# Nanobody variants against ClpS

The target was the bacterial ATP-dependent Clp protease adapter protein ClpS: MANDPREREDHEGDLATQKKRKVEKVRRYKVLLHNDNYTTMEFVVLVLVKFFHRTDTEATHIMLSVHHKGSGVAGVYTKDVAETKVTQVQSFARQHGMPLRLSAEPE

The starting nanobody, numbered sequentially rather than by an antibody scheme, was: EVQLVESGGGLVQPGRSLTLSCAASGFRISRKANGWYRQAPGKQRELVAAILGRVPFEADSVKGRFTISRDNAKNSIYLQMNSLRPEDTALYYCAAILLIGPSSGYWGQGTQVTVSS

The two are predicted to dock like this:
């Protein structure tokens, strides 16, 4: 499709959209993964690929940062997206019996 | 009942090769993170190589020289060590079911690798 209706130029909301874009560009949030003694390394790699769209190599490196440093940055997003990622991924982890913790922190 | 048994260590000259093997019993290693750690006297245990699913990882200190592999049918992991150096001298541990925490996995008893002239 050459034109995505959601990405077409909607001029009636243009000023509000520009202000929202400006605020979102200034306020960015890191989504952090935190270590624990029960979540497996392969589960963290799965999460990073599935929800943060990392390649296997990138996901492995981030997972190793969690292992070595206690935390790792899964991605950087606007506040609303980062908070949604935290909630979504923690829910997924609990479904799989993993206590994996995430947080969203200002960059 | 869960056992990891390492073999293949020994004394070798610099520049030579060794293959370490780790046979697992009491559980299946497939679909789990497995790896090799090493610890030299007076140093911290360090991750040497890991395999996650079908994705291998080797630490920077051994990249290009060591290769991890896994044979799911034999429930075994291997570490091919080429171009060995004296600084590779260590007790090498097989580890299974690697966790993201600082204390993770099940460990074998280790196999000694000594690289010396």
């Amino acid at each position: 499709m050459a034109n995505d209706p959601r990405e077409r130029e909607d001029h009636e909301g243009d000023l509000a959209t520009q202000k929202k874009r400006k605020v979102e560009k200034v306020r960015r949030y890191k989504v952090l993964l935190h270590n624990d003694n029960y979540t497996t390394m392969e589960f963290v790699v799965l999460v990073l690929v599935k929800f943060f769209h990392r390649t296997d190599t990138e996901a492995t490196h981030i997972m190793l940062s969690v292992h070595h440093k206690g935390s790792g940055v899964a991605g950087v997003y606007t506040k609303d997206v980062a908070e949604t990622k935290v909630t979504q991924v923690q829910s997924f982890a609990r479904q799989h019996g993993m206590p994996l913790r995430l947080s969203a922190e200002p960059e | 009942e869960v056992q990891l048994v390492e073999s293949g260590g020994g004394l070798v000259q610099p520049g030579r090769s060794l293959t370490l093997s780790c046979a697992a019993s009491g559980f299946r290693i497939s679909r789990k993170a497995n790896g090799w750690y090493r610890q030299a006297p007076g140093k911290q245990r360090e991750l040497v190589a890991a395999i996650l699913g079908r994705v291998p990882f080797e630490a920077d200190s051994v990249k290009g020289r060591f290769t991890i592999s896994r044979d799911n049918a034999k429930n075994s992991i291997y570490l091919q060590m080429n171009s060995l150096r004296p600084e590779d001298t260590a007790l090498y541990y097989c580890a299974a079911i690697l966790l993201i925490g600082p204390s993770s996995g099940y460990w074998g008893q280790g196999t000694q690798v000594t690289v010396s002239s």

Every structure and every effect on binding described here was predicted by computation, not measured.

## I97L/I100F

The first design made two swaps in the binder's CDR3, I97L/I100F, and the modelled interface improved. Position 97 had no steady contact with the target before or after. At position 100, phenylalanine kept the backbone hydrogen bonds to target T39 and H67, while its side chain left D36 and M41 and reached target H34, M63, H67 and L100.

Nearby, binder S103 gained a backbone hydrogen bond to target N37, and binder L98 lost one to target M41. Because the swaps came together, neither could take the credit alone. Both were carried forward into the reference, the best design so far, on which the next swap was made and judged.

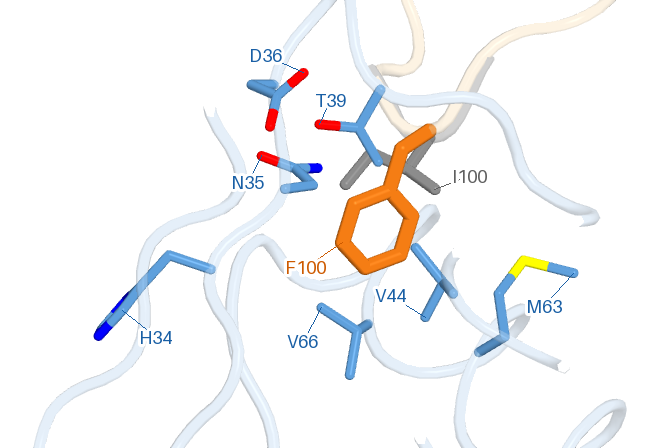
The I100F swap, with the old side chain gray, the new one orange, and target residues including H34, T39 and V66 blue. Here and below, any dashes link polar atoms that lie close in one sampled model; the description keeps to bonds found in a majority of the models.

## F100Y

With F100Y, the modelled interface deteriorated. Tyrosine kept the backbone hydrogen bonds and most of phenylalanine's neighbours, but no longer rested against target H67. Its hydroxyl gained no hydrogen bond, so the likely cost was a polar group left unpaired near target V44, M63 and V66. The reference kept F100.

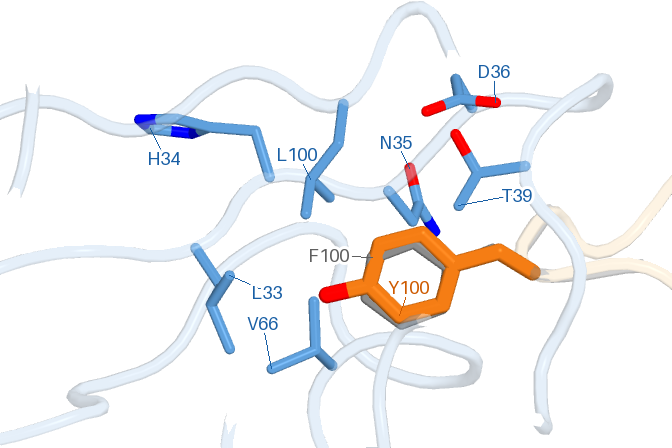
F100Y among target residues including H34, N35, T39 and V66.

## F100H

F100H came next, and the modelled interface deteriorated sharply. The binder could not be placed on ClpS with confidence, so there were no new contacts to inspect. Histidine is aromatic but much more polar than phenylalanine, which suggested that a ring alone was not enough for the pocket lined by target V44, M63 and V66.

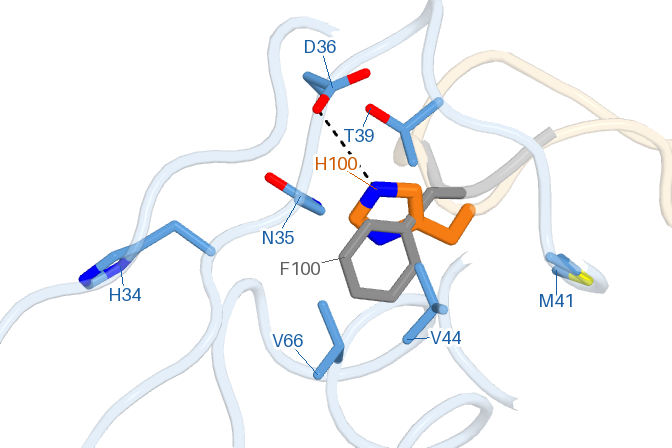
F100H with target residues including N35, T39, M41 and V44.

## G101S

One position along, G101S also made the modelled interface much worse. Glycine had formed a backbone hydrogen bond with the backbone of target D36. Serine kept it, leaned against D36 and N37, and hydrogen-bonded to N37, while binder P102 reached target H67.

These added contacts did not explain the outcome. Glycine can adopt backbone angles that strain other residues, and the loop may have needed that freedom. The reference retained G101.

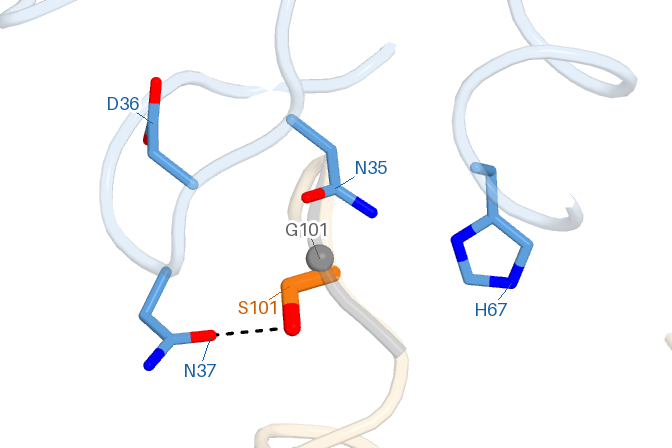
G101S beside target N35, D36, N37 and H67.

## G101L/S103G

The paired swaps G101L/S103G brought a large deterioration in the modelled interface. In the reference, binder G101 and S103 had made backbone hydrogen bonds to target D36 and N37, respectively; the new design had no reliable predicted placement. Leucine might have crowded the turn, or the new glycine might have loosened the loop, but this design could not separate the two. Neither swap was kept.

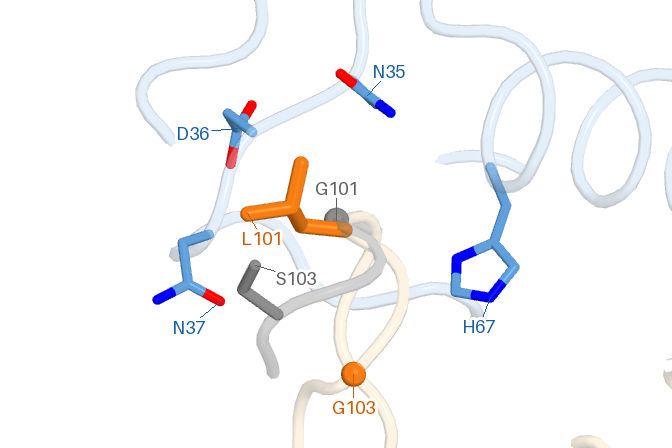
G101L/S103G alongside target N35, D36, N37 and H67.

## F100N

Under F100N, the modelled interface deteriorated severely. Where phenylalanine had sat among target V44, M63 and V66, asparagine left the arrangement of the complex uncertain. A small amide offers little nonpolar surface and is costly to remove from water. Together with tyrosine and histidine, it pointed to a preference for a hydrocarbon side chain, and F100 stayed.

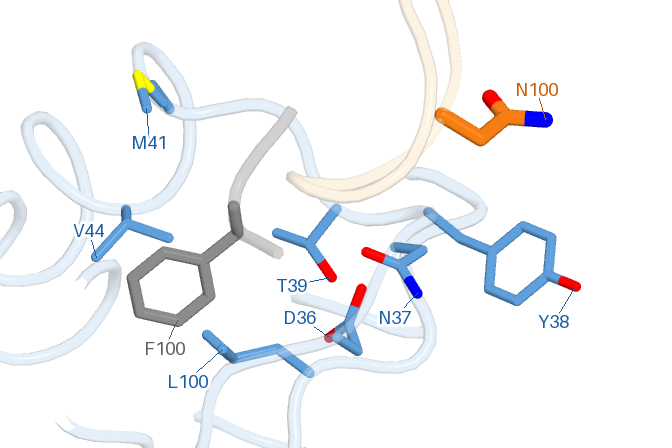
F100N laid onto the reference's pose, with target residues including D36, T39, M41 and V44.

## A33F

In CDR1, A33F caused the modelled interface to deteriorate greatly. Alanine had touched target M41 and made a backbone hydrogen bond to target E42. Phenylalanine kept M41 and reached target L64, but lost that bond.

CDR3 contacts shifted too: binder L97 met target M41, binder L98 traded packing against M41 for a backbone hydrogen bond, and binder F100 left target H34. The rigid ring may have been too bulky to fit without disturbing its neighbours, and it was not carried forward.

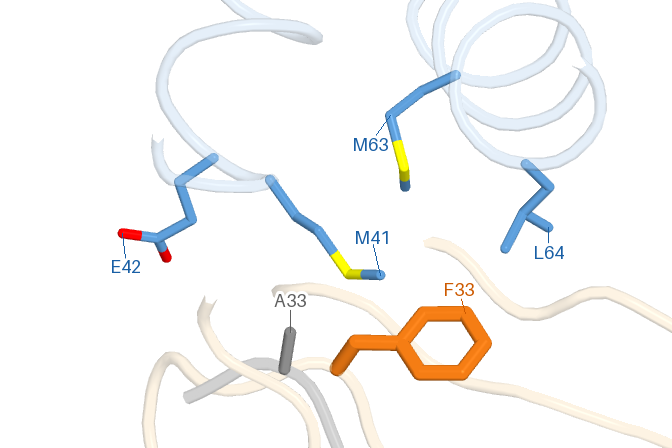
A33F near target M41, E42, M63 and L64.

## A33L

At the same position, A33L improved the modelled interface. Like phenylalanine, leucine spanned target M41 and L64 and gave up the backbone bond to E42, so reaching L64 could not be the whole explanation. A smaller, more flexible side chain probably fitted this nonpolar patch with less strain.

Elsewhere, binder R31 gained a salt bridge with target E42, and binder V55 met target D56. The binder's framework Y37 moved its hydrogen bond from target H67 to H68, while binder L98 lost its packing against M41. This design became the reference.

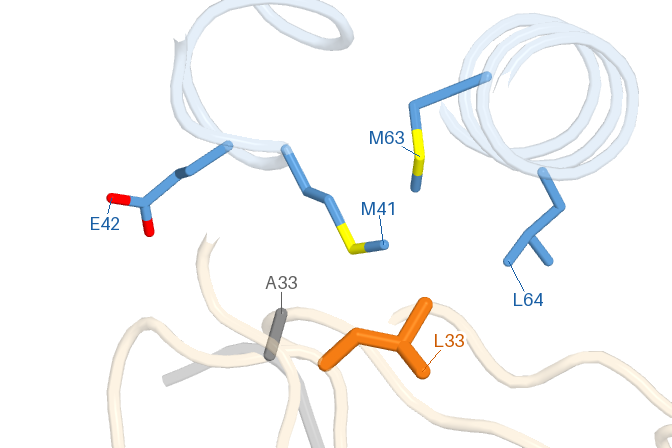
A33L near target M41, E42, M63 and L64.

## G101N

Back in CDR3, G101N left the modelled interface far worse. Asparagine touched target N37 but lost glycine's backbone hydrogen bonds to target D36 and H67. The neighbouring binder F100 also lost its backbone pairing with target T39. Every design that replaced G101 had fared badly, consistent with a turn that had little tolerance for a side chain. Glycine remained.

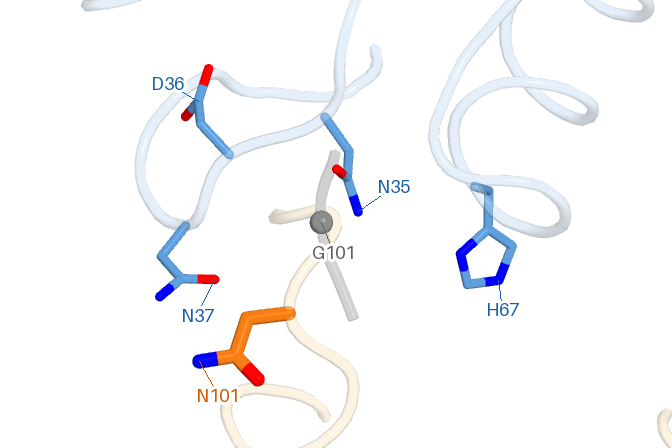
G101N beside target N35, D36, N37 and H67.

## L33I

The swap L33I made the modelled interface deteriorate steeply. Isoleucine held on to target M41 but did not reach L64. Binder L52 shifted from target M41 to V45, binder L47 left target H68, and the salt bridge between binder R31 and target E42 disappeared.

Leucine and isoleucine have the same atoms, but isoleucine branches closer to the backbone. Shape therefore seemed to matter here beyond size and hydrophobicity, and the reference kept L33.

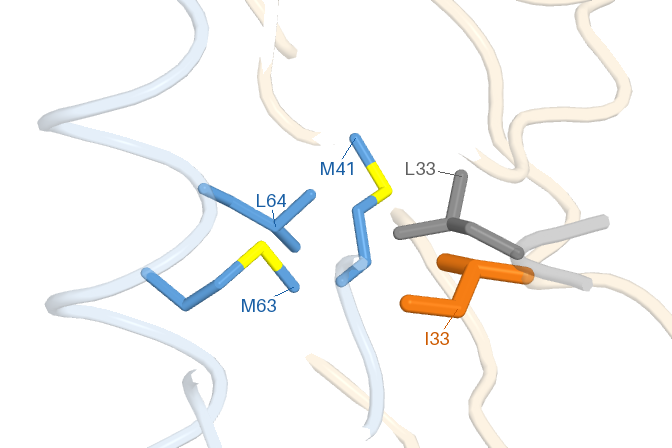
L33I with target M41, M63 and L64.

## F100I

F100I restored the starting residue, and the modelled interface improved greatly. Isoleucine gave up target H34 and L100 and picked up D36. It retained target N35, T39, V44, M63, V66 and H67, along with the backbone hydrogen bonds to T39 and H67. Binder V55 lost contact with target T60, and binder L99 and S103 lost contacts with target N37.

The contacts alone did not account for so large a gain; the compact side chain may simply have sat more comfortably in the pocket. Phenylalanine had arrived alongside I97L and before A33L, so that earlier improvement had never established it as the better residue. The new reference carried L33, L97 and I100.

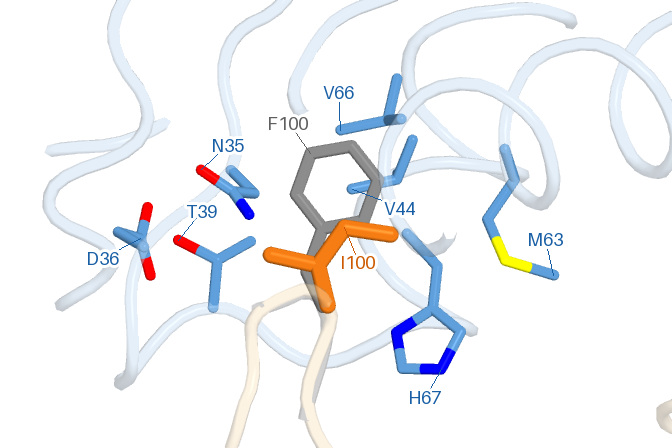
F100I among target residues including D36, T39, V44, M63 and V66.

## V55G

In CDR2, V55G left the modelled interface essentially unchanged. Valine had rested against target D56, whereas glycine made a backbone hydrogen bond to target T60, and binder L52 lost contact with target E42. Either these changes balanced or the valine had contributed little. The reference stayed as it was.

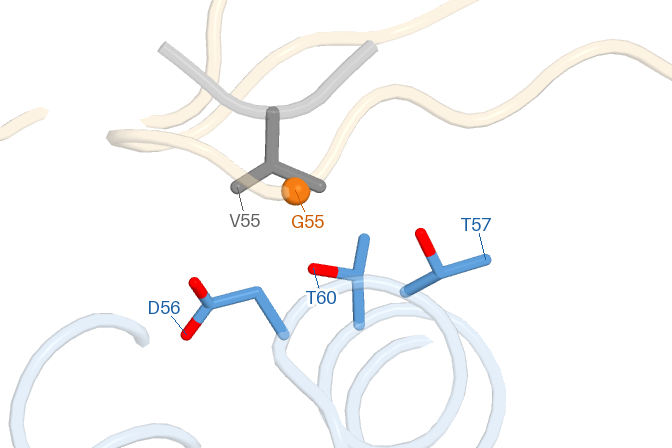
V55G next to target D56, T57 and T60.

## R31G

With R31G in CDR1, the modelled interface held steady. Arginine had lain against target E42 and formed a salt bridge with it, while glycine only grazed that residue. Charged groups can pay nearly as much to shed water as they recover by pairing, which might explain why the bridge was dispensable. The swap was not adopted.

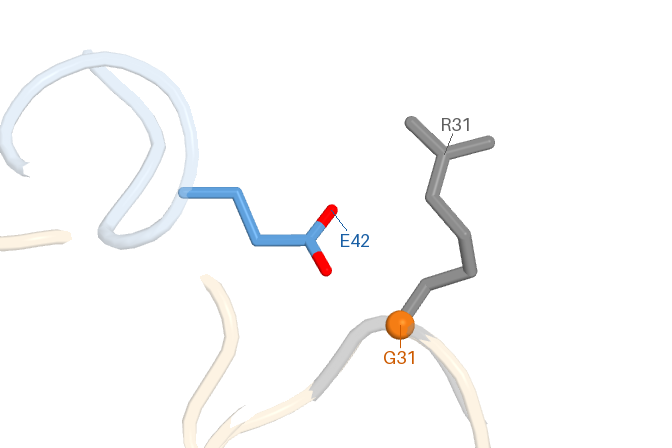
R31G opposite target E42.

## R31H

R31H likewise made no appreciable difference to the modelled interface. Histidine stayed in contact with target E42 and replaced the salt bridge with a hydrogen bond. Since arginine, histidine and glycine all fared alike, this position appeared to carry little of the interface. R31 remained in the reference.

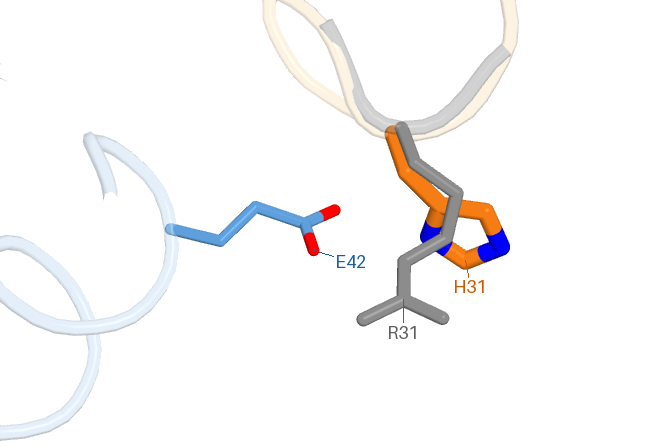
R31H opposite target E42.

## F57Y

After F57Y in CDR2, the modelled interface was about the same. Both rings lay against target H61 and L64. The added hydroxyl, unfavourable at binder position 100, was tolerated here, perhaps because it could remain exposed to water. The reference kept F57.

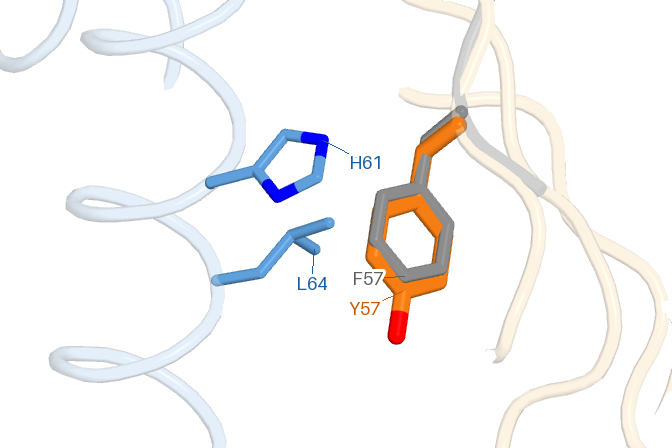
F57Y beside target H61 and L64.

## L52K

The modelled interface deteriorated with L52K, also in CDR2. Leucine had touched target M41 and E42; lysine left M41, reached target T60 and formed a salt bridge with E42. Among other shifts, binder R31 lost its own bridge to E42, and binder Y37 moved from target H68 to H67.

In effect, the design exchanged one salt bridge for another while giving up nonpolar contact with M41. That loss was a plausible cause of the decline, and L52 was retained.

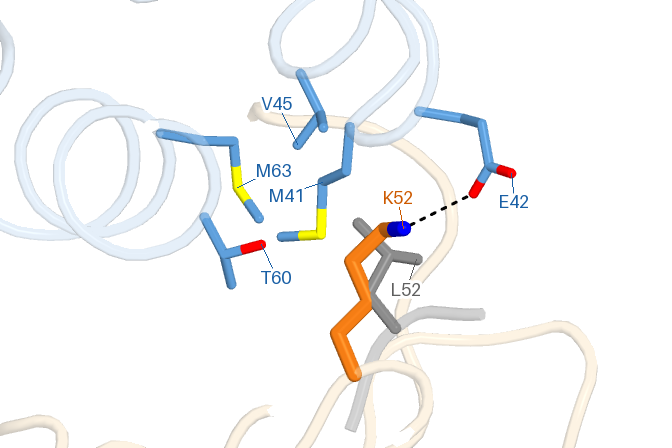
L52K with target M41, E42, V45, T60 and M63.

## F57L

F57L neither improved nor worsened the modelled interface noticeably. Leucine kept target H61 and exchanged L64 for T60. Binder L47 also left L64, binder V55 met target T57, and binder I100 gained target M41 while losing its packing against M63 and H67. Position 57 apparently did not require an aromatic ring, though the reference stayed unchanged.

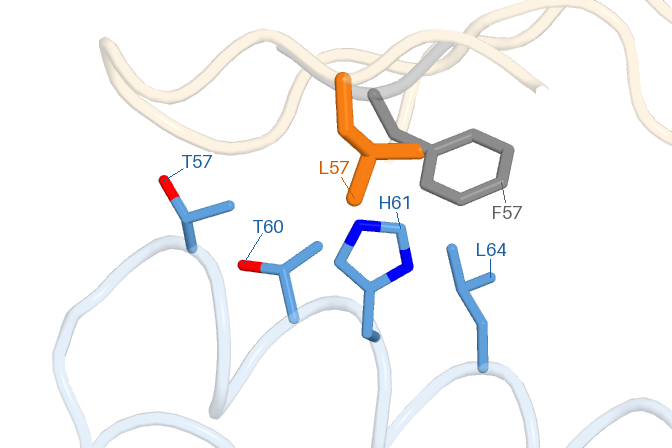
F57L beside target T57, T60, H61 and L64.

## L97I

L97I returned this CDR3 position to its starting residue, and the modelled interface stayed level. Both isomers touched target M41 and H67, so the branching that had mattered at binder position 33 seemed unimportant here. The reference kept L97. This left the first design's gain unexplained, although the effects of its swaps may have depended on the residue at position 33.

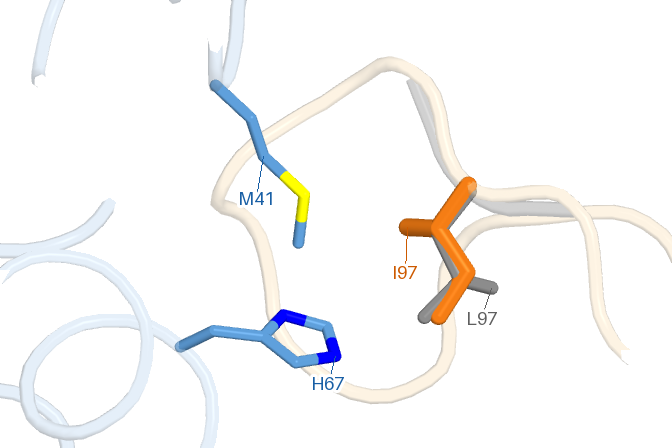
L97I with target M41 and H67.

## A33L/I97L and what ClpS asked of a binder

The best design overall was the reference reached with F100I: EVQLVESGGGLVQPGRSLTLSCAASGFRISRKLNGWYRQAPGKQRELVAAILGRVPFEADSVKGRFTISRDNAKNSIYLQMNSLRPEDTALYYCAALLLIGPSSGYWGQGTQVTVSS

It differed from the start only by A33L/I97L, and its modelled interface was much improved and confidently predicted. Of those two swaps, only A33L had shown a benefit in isolation.

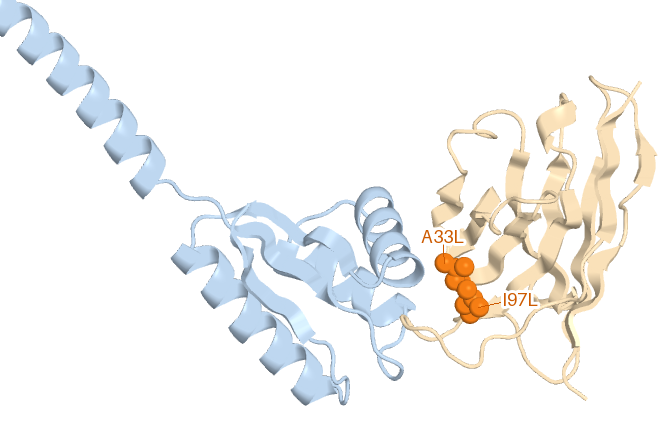
The whole final complex, with the target pale blue, the binder pale orange and the A33L/I97L side chains as orange spheres.

The predictions favored a CDR3 whose backbone paired with the target's, through binder L98, I100 and G101 meeting target M41, T39 and D36. At position 100 they preferred a hydrocarbon side chain against target V44, M63 and V66, with isoleucine well ahead of phenylalanine in the direct comparison. At 101, only glycine did well among the residues tried.

They also favored nonpolar contact around target M41, with leucine at binder position 33 spanning M41 and L64, and leucine at 52 alongside. Framework Y37 and L47 met target H68, though neither was varied. Binder positions 31, 55, 57 and 97 tolerated the swaps tested.

What the predictions disfavored was a polar group at 100, a side chain at 101, an aromatic ring or branching next to the backbone at 33, and lysine at 52, even when the swap brought a new hydrogen bond or salt bridge.